The target is probable pectate lyase F from Oomycota.

Target sequence: MVKSFSVAALVATAALALSSQVDAAAMPTGAWPASKGLVQLVAPQVVKAGTTFDGGMKTYELKNVKCQGQKESSKNTMVFLVEPGATLKNVIIGKNQMEGVHCEKHGCTIENVWWTDVCEDALSIKGGSASSVSKVIGGGARYADDKVVQHNGPGTVSIDGFYAEDFGKLYRSCGTCGNVKRKVTVSNVYAVNPKVSLVTVNKNFGDEAKLTNVKVKSSKSKVKVCAWSQGVAKGQGEPKELGDGPSGTLCQYSTSSVKVTK

Starting nanobody, numbered sequentially along its chain: EVQLLESGGGLVQPGGSLRLSCAASGFEFSDYKMYWVRQAPGKGPEWVSTIKVRAEYIYYADSVKGRFTISRDNSKNTLYLQMNSLRAEDTAVYYCAKQDDWSDHLGFNYRGQGTLVTVSS

Predicted structure:
């Protein structure tokens, strides 16, 4: 009766479903991967647009650049520079590195990447447009005193299957990078000892955050899952803390989707 | 409310030493990396040193490396800067600073009133 027409529709939806369904990652256990070697780079490794860099689970670090606290991170201080449509996978970022991974024009896939000891931000996502999407799939980070993922441009960041330990914020929508809408989805994440929040977004910029299947272990009596600030225009002062908790489209989660234990 | 109070500045001859202290309150001191920043008369702020939460990660500006030592005592909520072999160019107001939870950059927005160090020739 409708057999041949049903097949055509299923093929179209199956193709779209396969592309989105491959992104689901397992909940991390907190186990840290063993390094399969050390690669010391003389300059940032560029992962060219449309290509995949598979690091073989080796540890990567810049030979002559170390964490310096505050001094200039604007030139050759990242370990990896990932171009739009590129994938970085199976990499451990060595400790004592000034910068980790830069996604300079959004549209990056960061898969099974582990930051051993974060000096600055682990991953910086810049540029792009409202339709740009960058994906963090698997991996983990430790000791990001300020933040693991910094999101400067508009568009969407998806964090799935990630392990974070002893950190300030897992995700920060830039509060001083201009009034553009940023979206974050956080799924299948195991977070240990957040100091400030899991995610911090800007209410007045129209940001949206959604958290699904997140486990948080913390000794603190209060844990901010989704916090929001009043962002400011570039050069116009500092963001102001406003609140935290479930809130419409700004902070989409519940006690069934985010579990906090001691 | 975050409060930072610097002390220990003064007048010293070239080659001399001073120890600066920064008393912190209003936040969980042990959770934050801390900074020393200085500002010479008529100049912009200059980063001097950083100590991370895990205090074995310590960083210095090239201009002070080998002469200055940053340290912290989390049980006293106090940051220190030991300054040795002082030079005229070290003359400045010295500020301790805390990383801002809400800023998107390494900012010096939470700093005290400063303590003046004058190295007289």
């Amino acid at each position: 009766m409708v057999k041949s027409f049903s097949v055509a529709a299923l093929v179209a939806t199956a193709a779209l479903a396969l592309s989105s369904q491959v992104d689901a990652a397992a909940m991390p256990t907190g186990a840290w991967p063993a390094s399969k070697g050390l690669v010391q780079l003389v300059a940032p490794q560029v992962v060219k647009a449309g290509t995949t860099f598979d690091g073989g689970m080796k540890t990567y670090e810049l030979k002559n650049v170390k964490c310096q606290g505050q001094k200039e991170s604007s030139k050759n201080t990242m370990v990896f520079l990932v171009e739009p449509g590129a994938t970085l996978k199976n990499v451990i970022i060595g400790k004592n590195q000034m910068e980790g991974v830069h996604c300079e024009k959004h549209g990056c896939t960061i898969e099974n990447v582990w930051w051993t000891d974060v000096c600055e931000d682990a991953l910086s996502i810049k540029g792009g447009s409202a339709s740009s999407v960058s994906k963090v799939i698997g991996g983990g980070a430790r000791y990001a005193d300020d933040k693991v993922v910094q999101h400067n441009g508009p568009g969407t960041v998806s964090i799935d299957g990630f392990y974070a330990e002893d950190f300030g914020k897992l995700y920060r929508s830039c509060g001083t990078c201009g009034n553009v809408k940023r979206k974050v989805t956080v799924s299948n994440v195991y977070a240990v000892n957040p100091k400030v929040s899991l995610v911090t977004v800007n209410k007045n910029f129209g940001d949206e955050a959604k958290l699904t299947n997140v486990k948080v272990k913390s000794s603190k009596s209060k844990v901010k899952v989704c916090a929001w600030s009043q962002g400011v225009a570039k050069g116009q002062g500092e963001p102001k803390e406003l609140g935290d908790g479930p809130s419409g489209t700004l902070c989409q989660y519940s006690t069934s989707s985010v579990k906090v234990t001691k | 409310e975050v409060q930072l109070l610097e002390s220990g500045g003064g007048l010293v001859q070239p080659g001399g030493s001073l120890r600066l202290s920064c008393a912190a309150s209003g936040f969980e001191f042990s959770d934050y990396k801390m900074y020393w920043v200085r500002q010479a008369p008529g100049k912009g702020p200059e980063w001097v040193s950083t100590i991370k939460v895990r205090a074995e990660y310590i960083y210095y500006a090239d201009s002070v490396k080998g002469r200055f030592t940053i340290s912290r005592d989390n049980s006293k909520n106090t940051l220190y800067l030991q300054m040795n072999s002082l030079r005229a160019e070290d003359t400045a107001v010295y500020y301790c600073a805390k990383q801002d939870d809400w800023s998107d950059h390494l900012g010096f927005n939470y700093r005290g009133q400063g303590t003046l160090v004058t190295v007289s020739s």

The structures and outcomes here all come from computer prediction, and none is measured in an assay.

## Mutant 1: Q99->R

Q: What happens with Q99->R in the binder's CDR3?

A: It is predicted to weaken binding, so the starting design remains the running best. Q99 rests against target D146. Arginine might seem a natural partner for that acid, but the mutant cannot be placed reliably on the target, leaving the cause unclear.

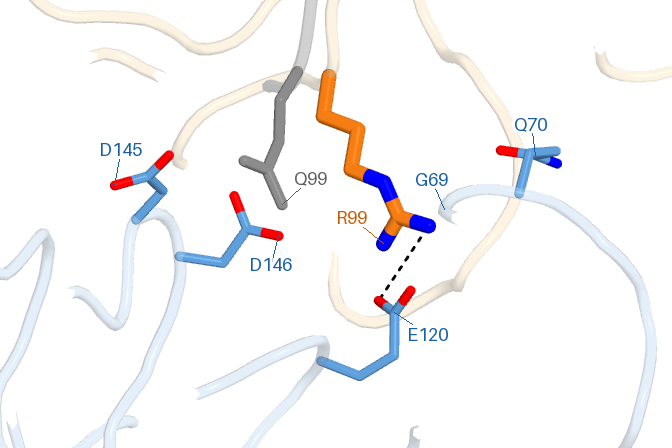
Q99->R near target Q70, D145 and D146, with the old side chain in gray, the new one in orange and target residues in blue. The close-ups each come from a single predicted structure, whose polar contacts are dashed; the discussion ignores those that don't recur across predictions.

## Mutant 2: K52->S, W102->V, N109->V

Q: How does the binder fare with K52->S in CDR2 plus W102->V and N109->V in CDR3?

A: It comes out behind in the prediction. S52 loses lysine's hydrogen bond to the backbone of target V118, and V109 loses contact with target E238. V102 keeps a backbone hydrogen bond to target R172, but no longer reaches T200 and A227 or hydrogen-bonds to E241. Any of these losses could contribute, and none of the mutations is kept.

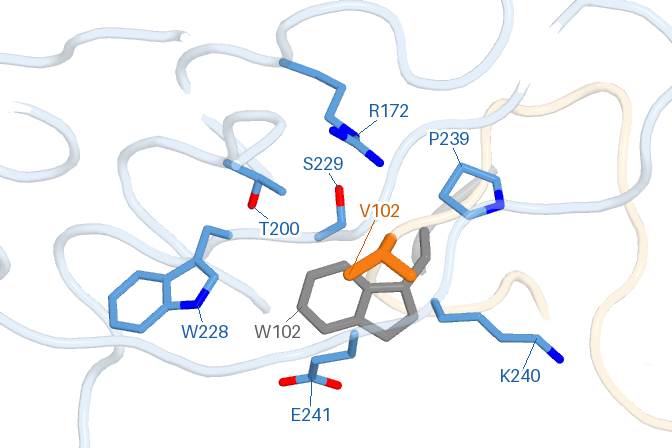
W102->V among target R172, T200, S229, P239 and E241.

## Mutant 3: D100->K

Q: What does the CDR3 charge reversal D100->K do?

A: It is predicted to destabilize the complex greatly, and D100 stays. The aspartate lies near target E238, another negative charge, so lysine looks attractive on paper. Yet no dependable binding arrangement emerges, and the contacts do not explain why.

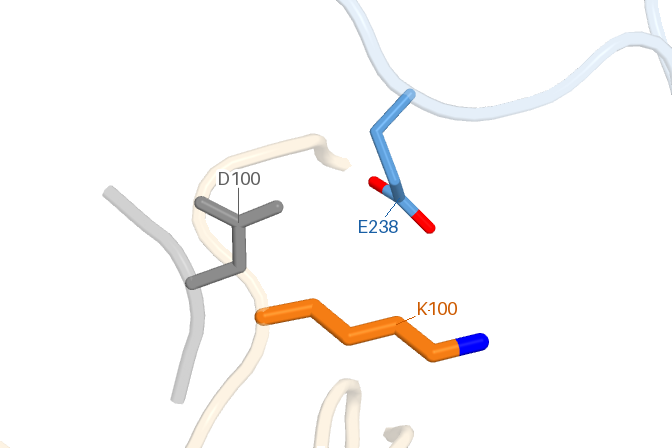
D100->K beside target E238.

## Mutant 4: R54->V, Y59->E

Q: What follows from pairing R54->V with Y59->E in CDR2?

A: The pair is computed to be highly unfavorable and is dropped. Binder R54 forms a salt bridge with target D117 and leans on Y143, while binder Y59 lies along target C67, Q68 and G69. The mutant's placement is uncertain, but losing the positive charge, the aromatic surface or both is a plausible cause.

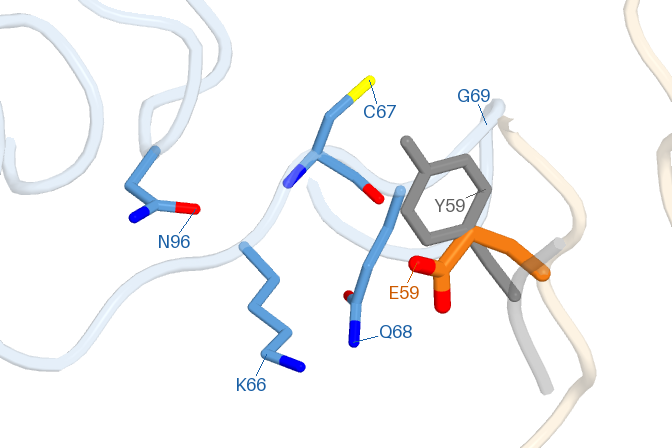
Y59->E by target C67, Q68 and G69.

## Mutant 5: K52->G

Q: What if K52->G removes this CDR2 side chain altogether?

A: The mutant falls far behind in the prediction and is set aside. Lysine donates a hydrogen bond to the backbone of target V118, whereas the glycine mutant has no reliably modelled fit. The missing side chain, and perhaps added loop flexibility, may be responsible.

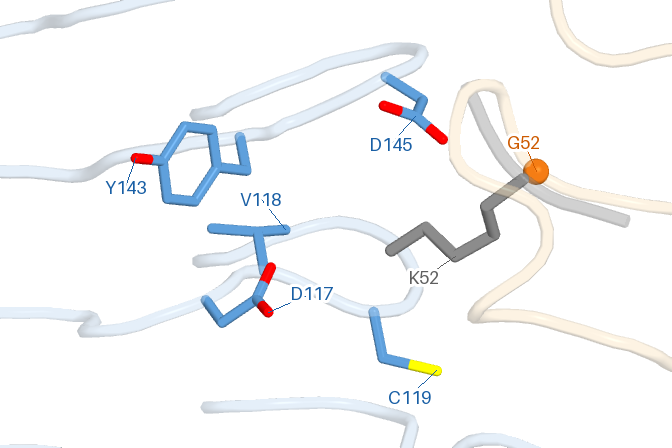
K52->G near target D117, V118 and D145.

## Mutant 6: D101->P

Q: How does CDR3 respond to D101->P?

A: The mutation is predicted to strengthen binding and joins the running best. Like aspartate, proline touches target V196 and makes a backbone hydrogen bond to K169. Its nonpolar ring may suit the valine better or steady the loop. Elsewhere, binder K33 gains contact with target D145, while binder T50 loses contact with target G69.

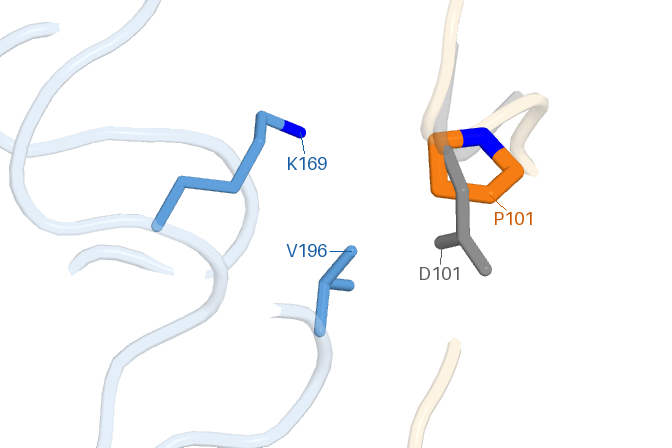
D101->P with target K169 and V196.

## Mutant 7: R54->D

Q: What is the effect of reversing a CDR2 charge with R54->D?

A: It is predicted to impair binding, so R54 stays. Arginine's contacts with target D117 and Y143 disappear, and the binder docks differently. D54 now pairs with target K147 but also sits near the acids D121 and D146. This largely acidic region seems better matched by a positive side chain.

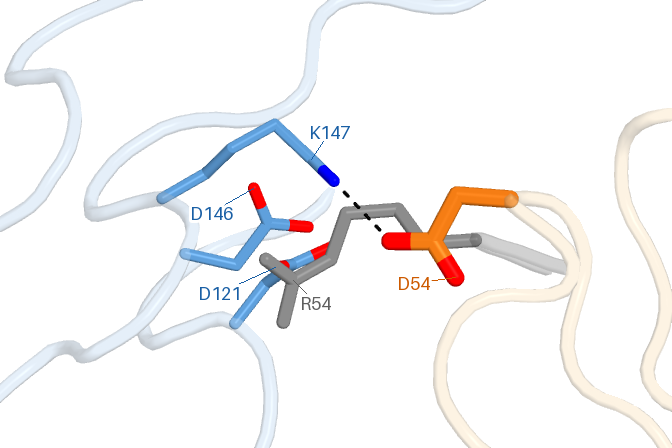
R54->D near target D121, D146 and K147, with the old binder laid onto the new pose.

## Mutant 8: G107->V

Q: What comes of adding a CDR3 side chain through G107->V?

A: This mutant comes out ahead in the prediction and becomes the running best. Glycine only grazes target E238, whereas valine settles against it, probably filling space beside the glutamate without adding charge.

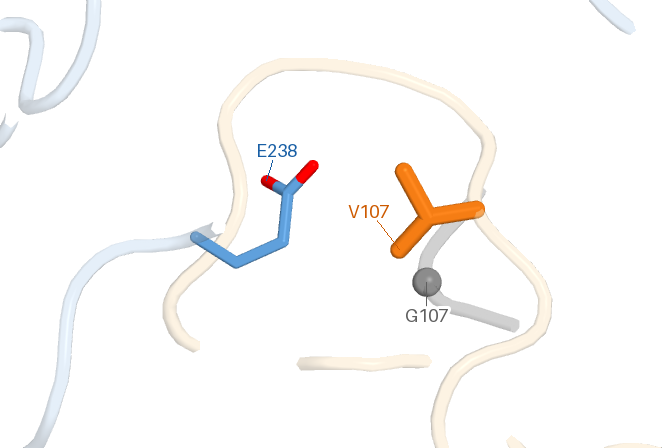
G107->V next to target E238.

## Mutant 9: H105->D

Q: Where does H105->D, also in CDR3, leave the design?

A: Predicted binding is essentially unchanged, and H105 is retained. Histidine hydrogen-bonds to target E238. Aspartate instead forms a salt bridge with target K234 while bringing a negative charge close to E238, so gain and cost may cancel.

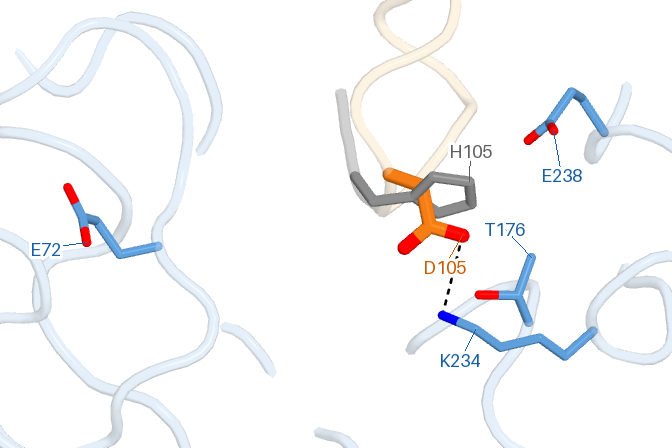
H105->D with target K234 and E238.

## Mutant 10: W102->I

Q: How does W102->I, exchanging one hydrophobic CDR3 residue for another, compare?

A: It is computed to be unfavorable, and tryptophan stays. Isoleucine preserves the backbone hydrogen bond to target R172 and the contacts with P239 and E241, but loses V196, T200 and A227. The broad indole ring appears to cover a surface that a smaller, branched side chain cannot span.

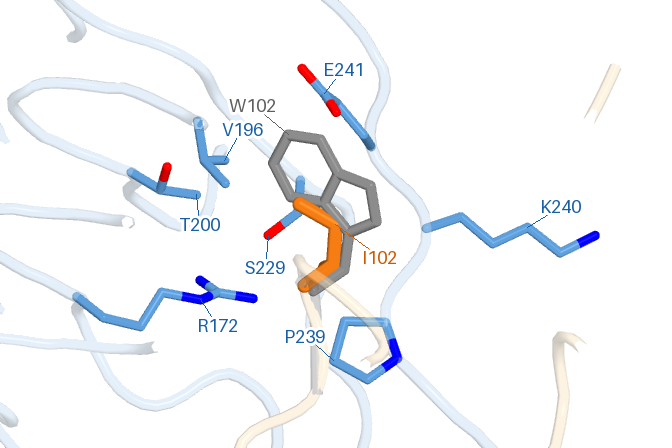
W102->I among target R172, V196, T200, P239 and E241.

## Mutant 11: K52->Y

Q: What happens when K52->Y puts an aromatic ring into CDR2?

A: The mutation is predicted to weaken binding sharply and is discarded. Tyrosine still touches target D145 and adds G69, but the hydrogen bond to the V118 backbone is gone. With target D117 and D145 nearby, bulk is probably a poor substitute for a flexible, positively charged donor.

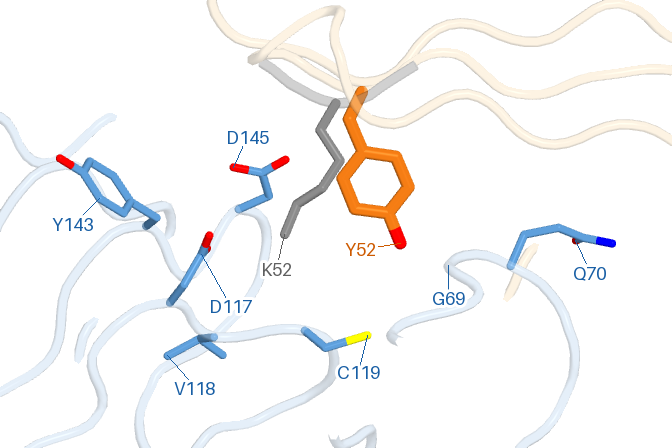
K52->Y near target G69, D117, V118 and D145.

## Mutant 12: Y32->T

Q: What does Y32->T do in CDR1?

A: It is predicted to destabilize the complex, so Y32 remains. Tyrosine just brushes target K195 and V196, and threonine makes no lasting contact. Binder Q99 also loses a hydrogen bond to the target D145 backbone, although binder K52 gains a salt bridge with target D117. The ring may help position neighboring loops, since its light contacts explain little.

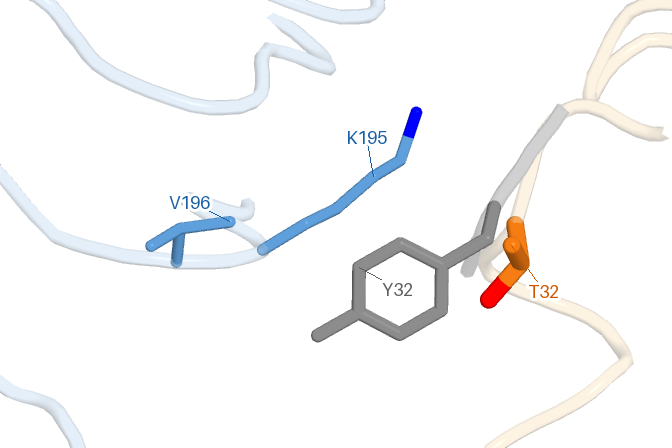
Y32->T beside target K195 and V196.

## Mutant 13: K52->R, R54->K, N109->R

Q: How do K52->R and R54->K in CDR2 fare together with N109->R in CDR3?

A: The combination is predicted to improve binding and is carried forward. R52 keeps the bond to the target V118 backbone, adds one to the Y143 backbone, and forms salt bridges with D117 and D145. K54 still touches target Y143 but gives up D117. Where N109 only skims target E238, R109 lies against it and hydrogen-bonds to the P239 backbone. Arginine's reach and broad charged tip plausibly suit positions 52 and 109, though no single mutation can take the credit.

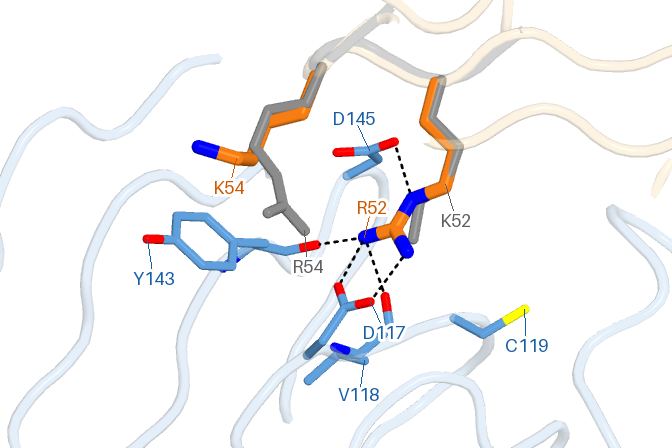
K52->R and R54->K with target D117, V118, Y143 and D145.

## Mutant 14: L106->Q, V107->L

Q: What about the neighboring CDR3 mutations L106->Q and V107->L?

A: Together they come out behind in the prediction, and neither is kept. L106 rests on target Q70, which glutamine hardly reaches, while either residue at 107 contacts target E238. Binder F108 gains contact with Q70, but binder D100 now lies close to E238. Looser packing at 106 or repulsion between those acids could account for the result.

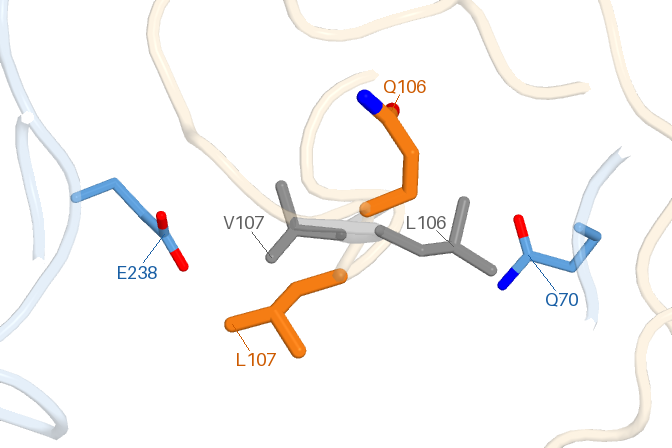
L106->Q and V107->L by target Q70 and E238.

## Mutant 15: K54->R, I58->T

Q: What results from K54->R with I58->T in CDR2?

A: The pair is predicted to stabilize the complex and enters the running best. R54 keeps lysine's contact with target Y143 and restores the salt bridge to D117, while binder Y32 settles against target V196. Neither residue at 58 has a consistent target contact. The salt bridge is a plausible explanation, but a contribution from T58 cannot be excluded.

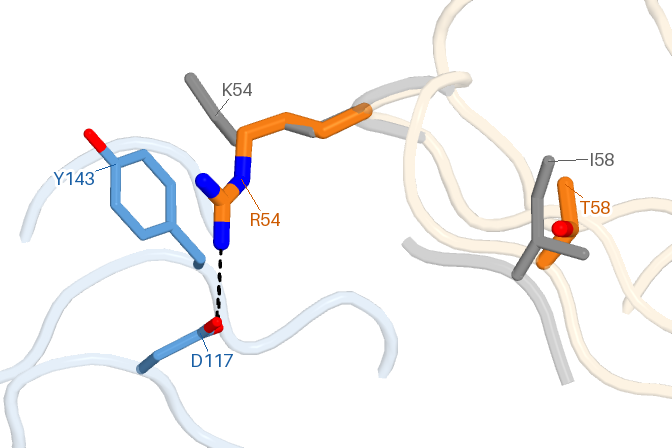
K54->R and I58->T, shown with target D117 and Y143.

## The overall best design

Mutant 15 is the overall best, far ahead of the start in the prediction. It carries K52->R, I58->T, D101->P, G107->V and N109->R.

Final sequence: EVQLLESGGGLVQPGGSLRLSCAASGFEFSDYKMYWVRQAPGKGPEWVSTIRVRAEYTYYADSVKGRFTISRDNSKNTLYLQMNSLRAEDTAVYYCAKQDPWSDHLVFRYRGQGTLVTVSS

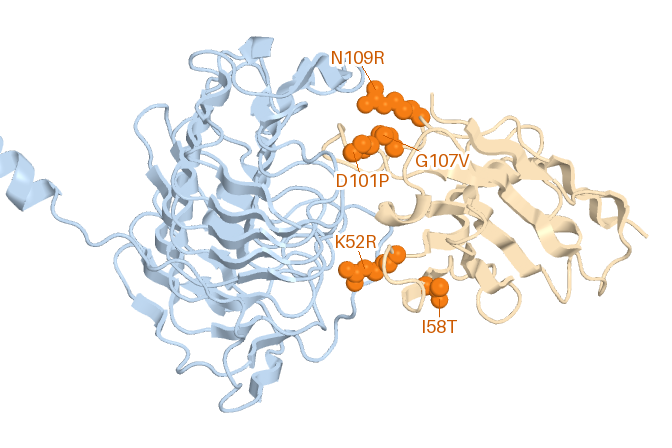
The whole final complex, with the target in pale blue, the binder in pale orange and side chains that differ from the start as orange spheres.

## What this target wants

In CDR2, the predictions favor long, positive side chains facing target D117 and D145. The best design has arginine at both 52 and 54, with R52 also bonding to the target backbone. Binder Y59 covers the target loop from C67 to G69, although its contribution is not tested alone.

In CDR3, they favor proline at 101 against target V196, a broad tryptophan at 102 spanning target T200, A227, P239 and E241, and a compact valine at 107 beside target E238. Leucine at 106 and arginine at 109 have support only from combined mutations, while 105 accepts histidine or aspartate.

The predictions argue against glycine or tyrosine at binder position 52, aspartate at 54, and smaller branched residues at 32 or 102. They also disfavor arginine at 99 and lysine at 100, so a nearby target acid is not reason enough to add a positive charge.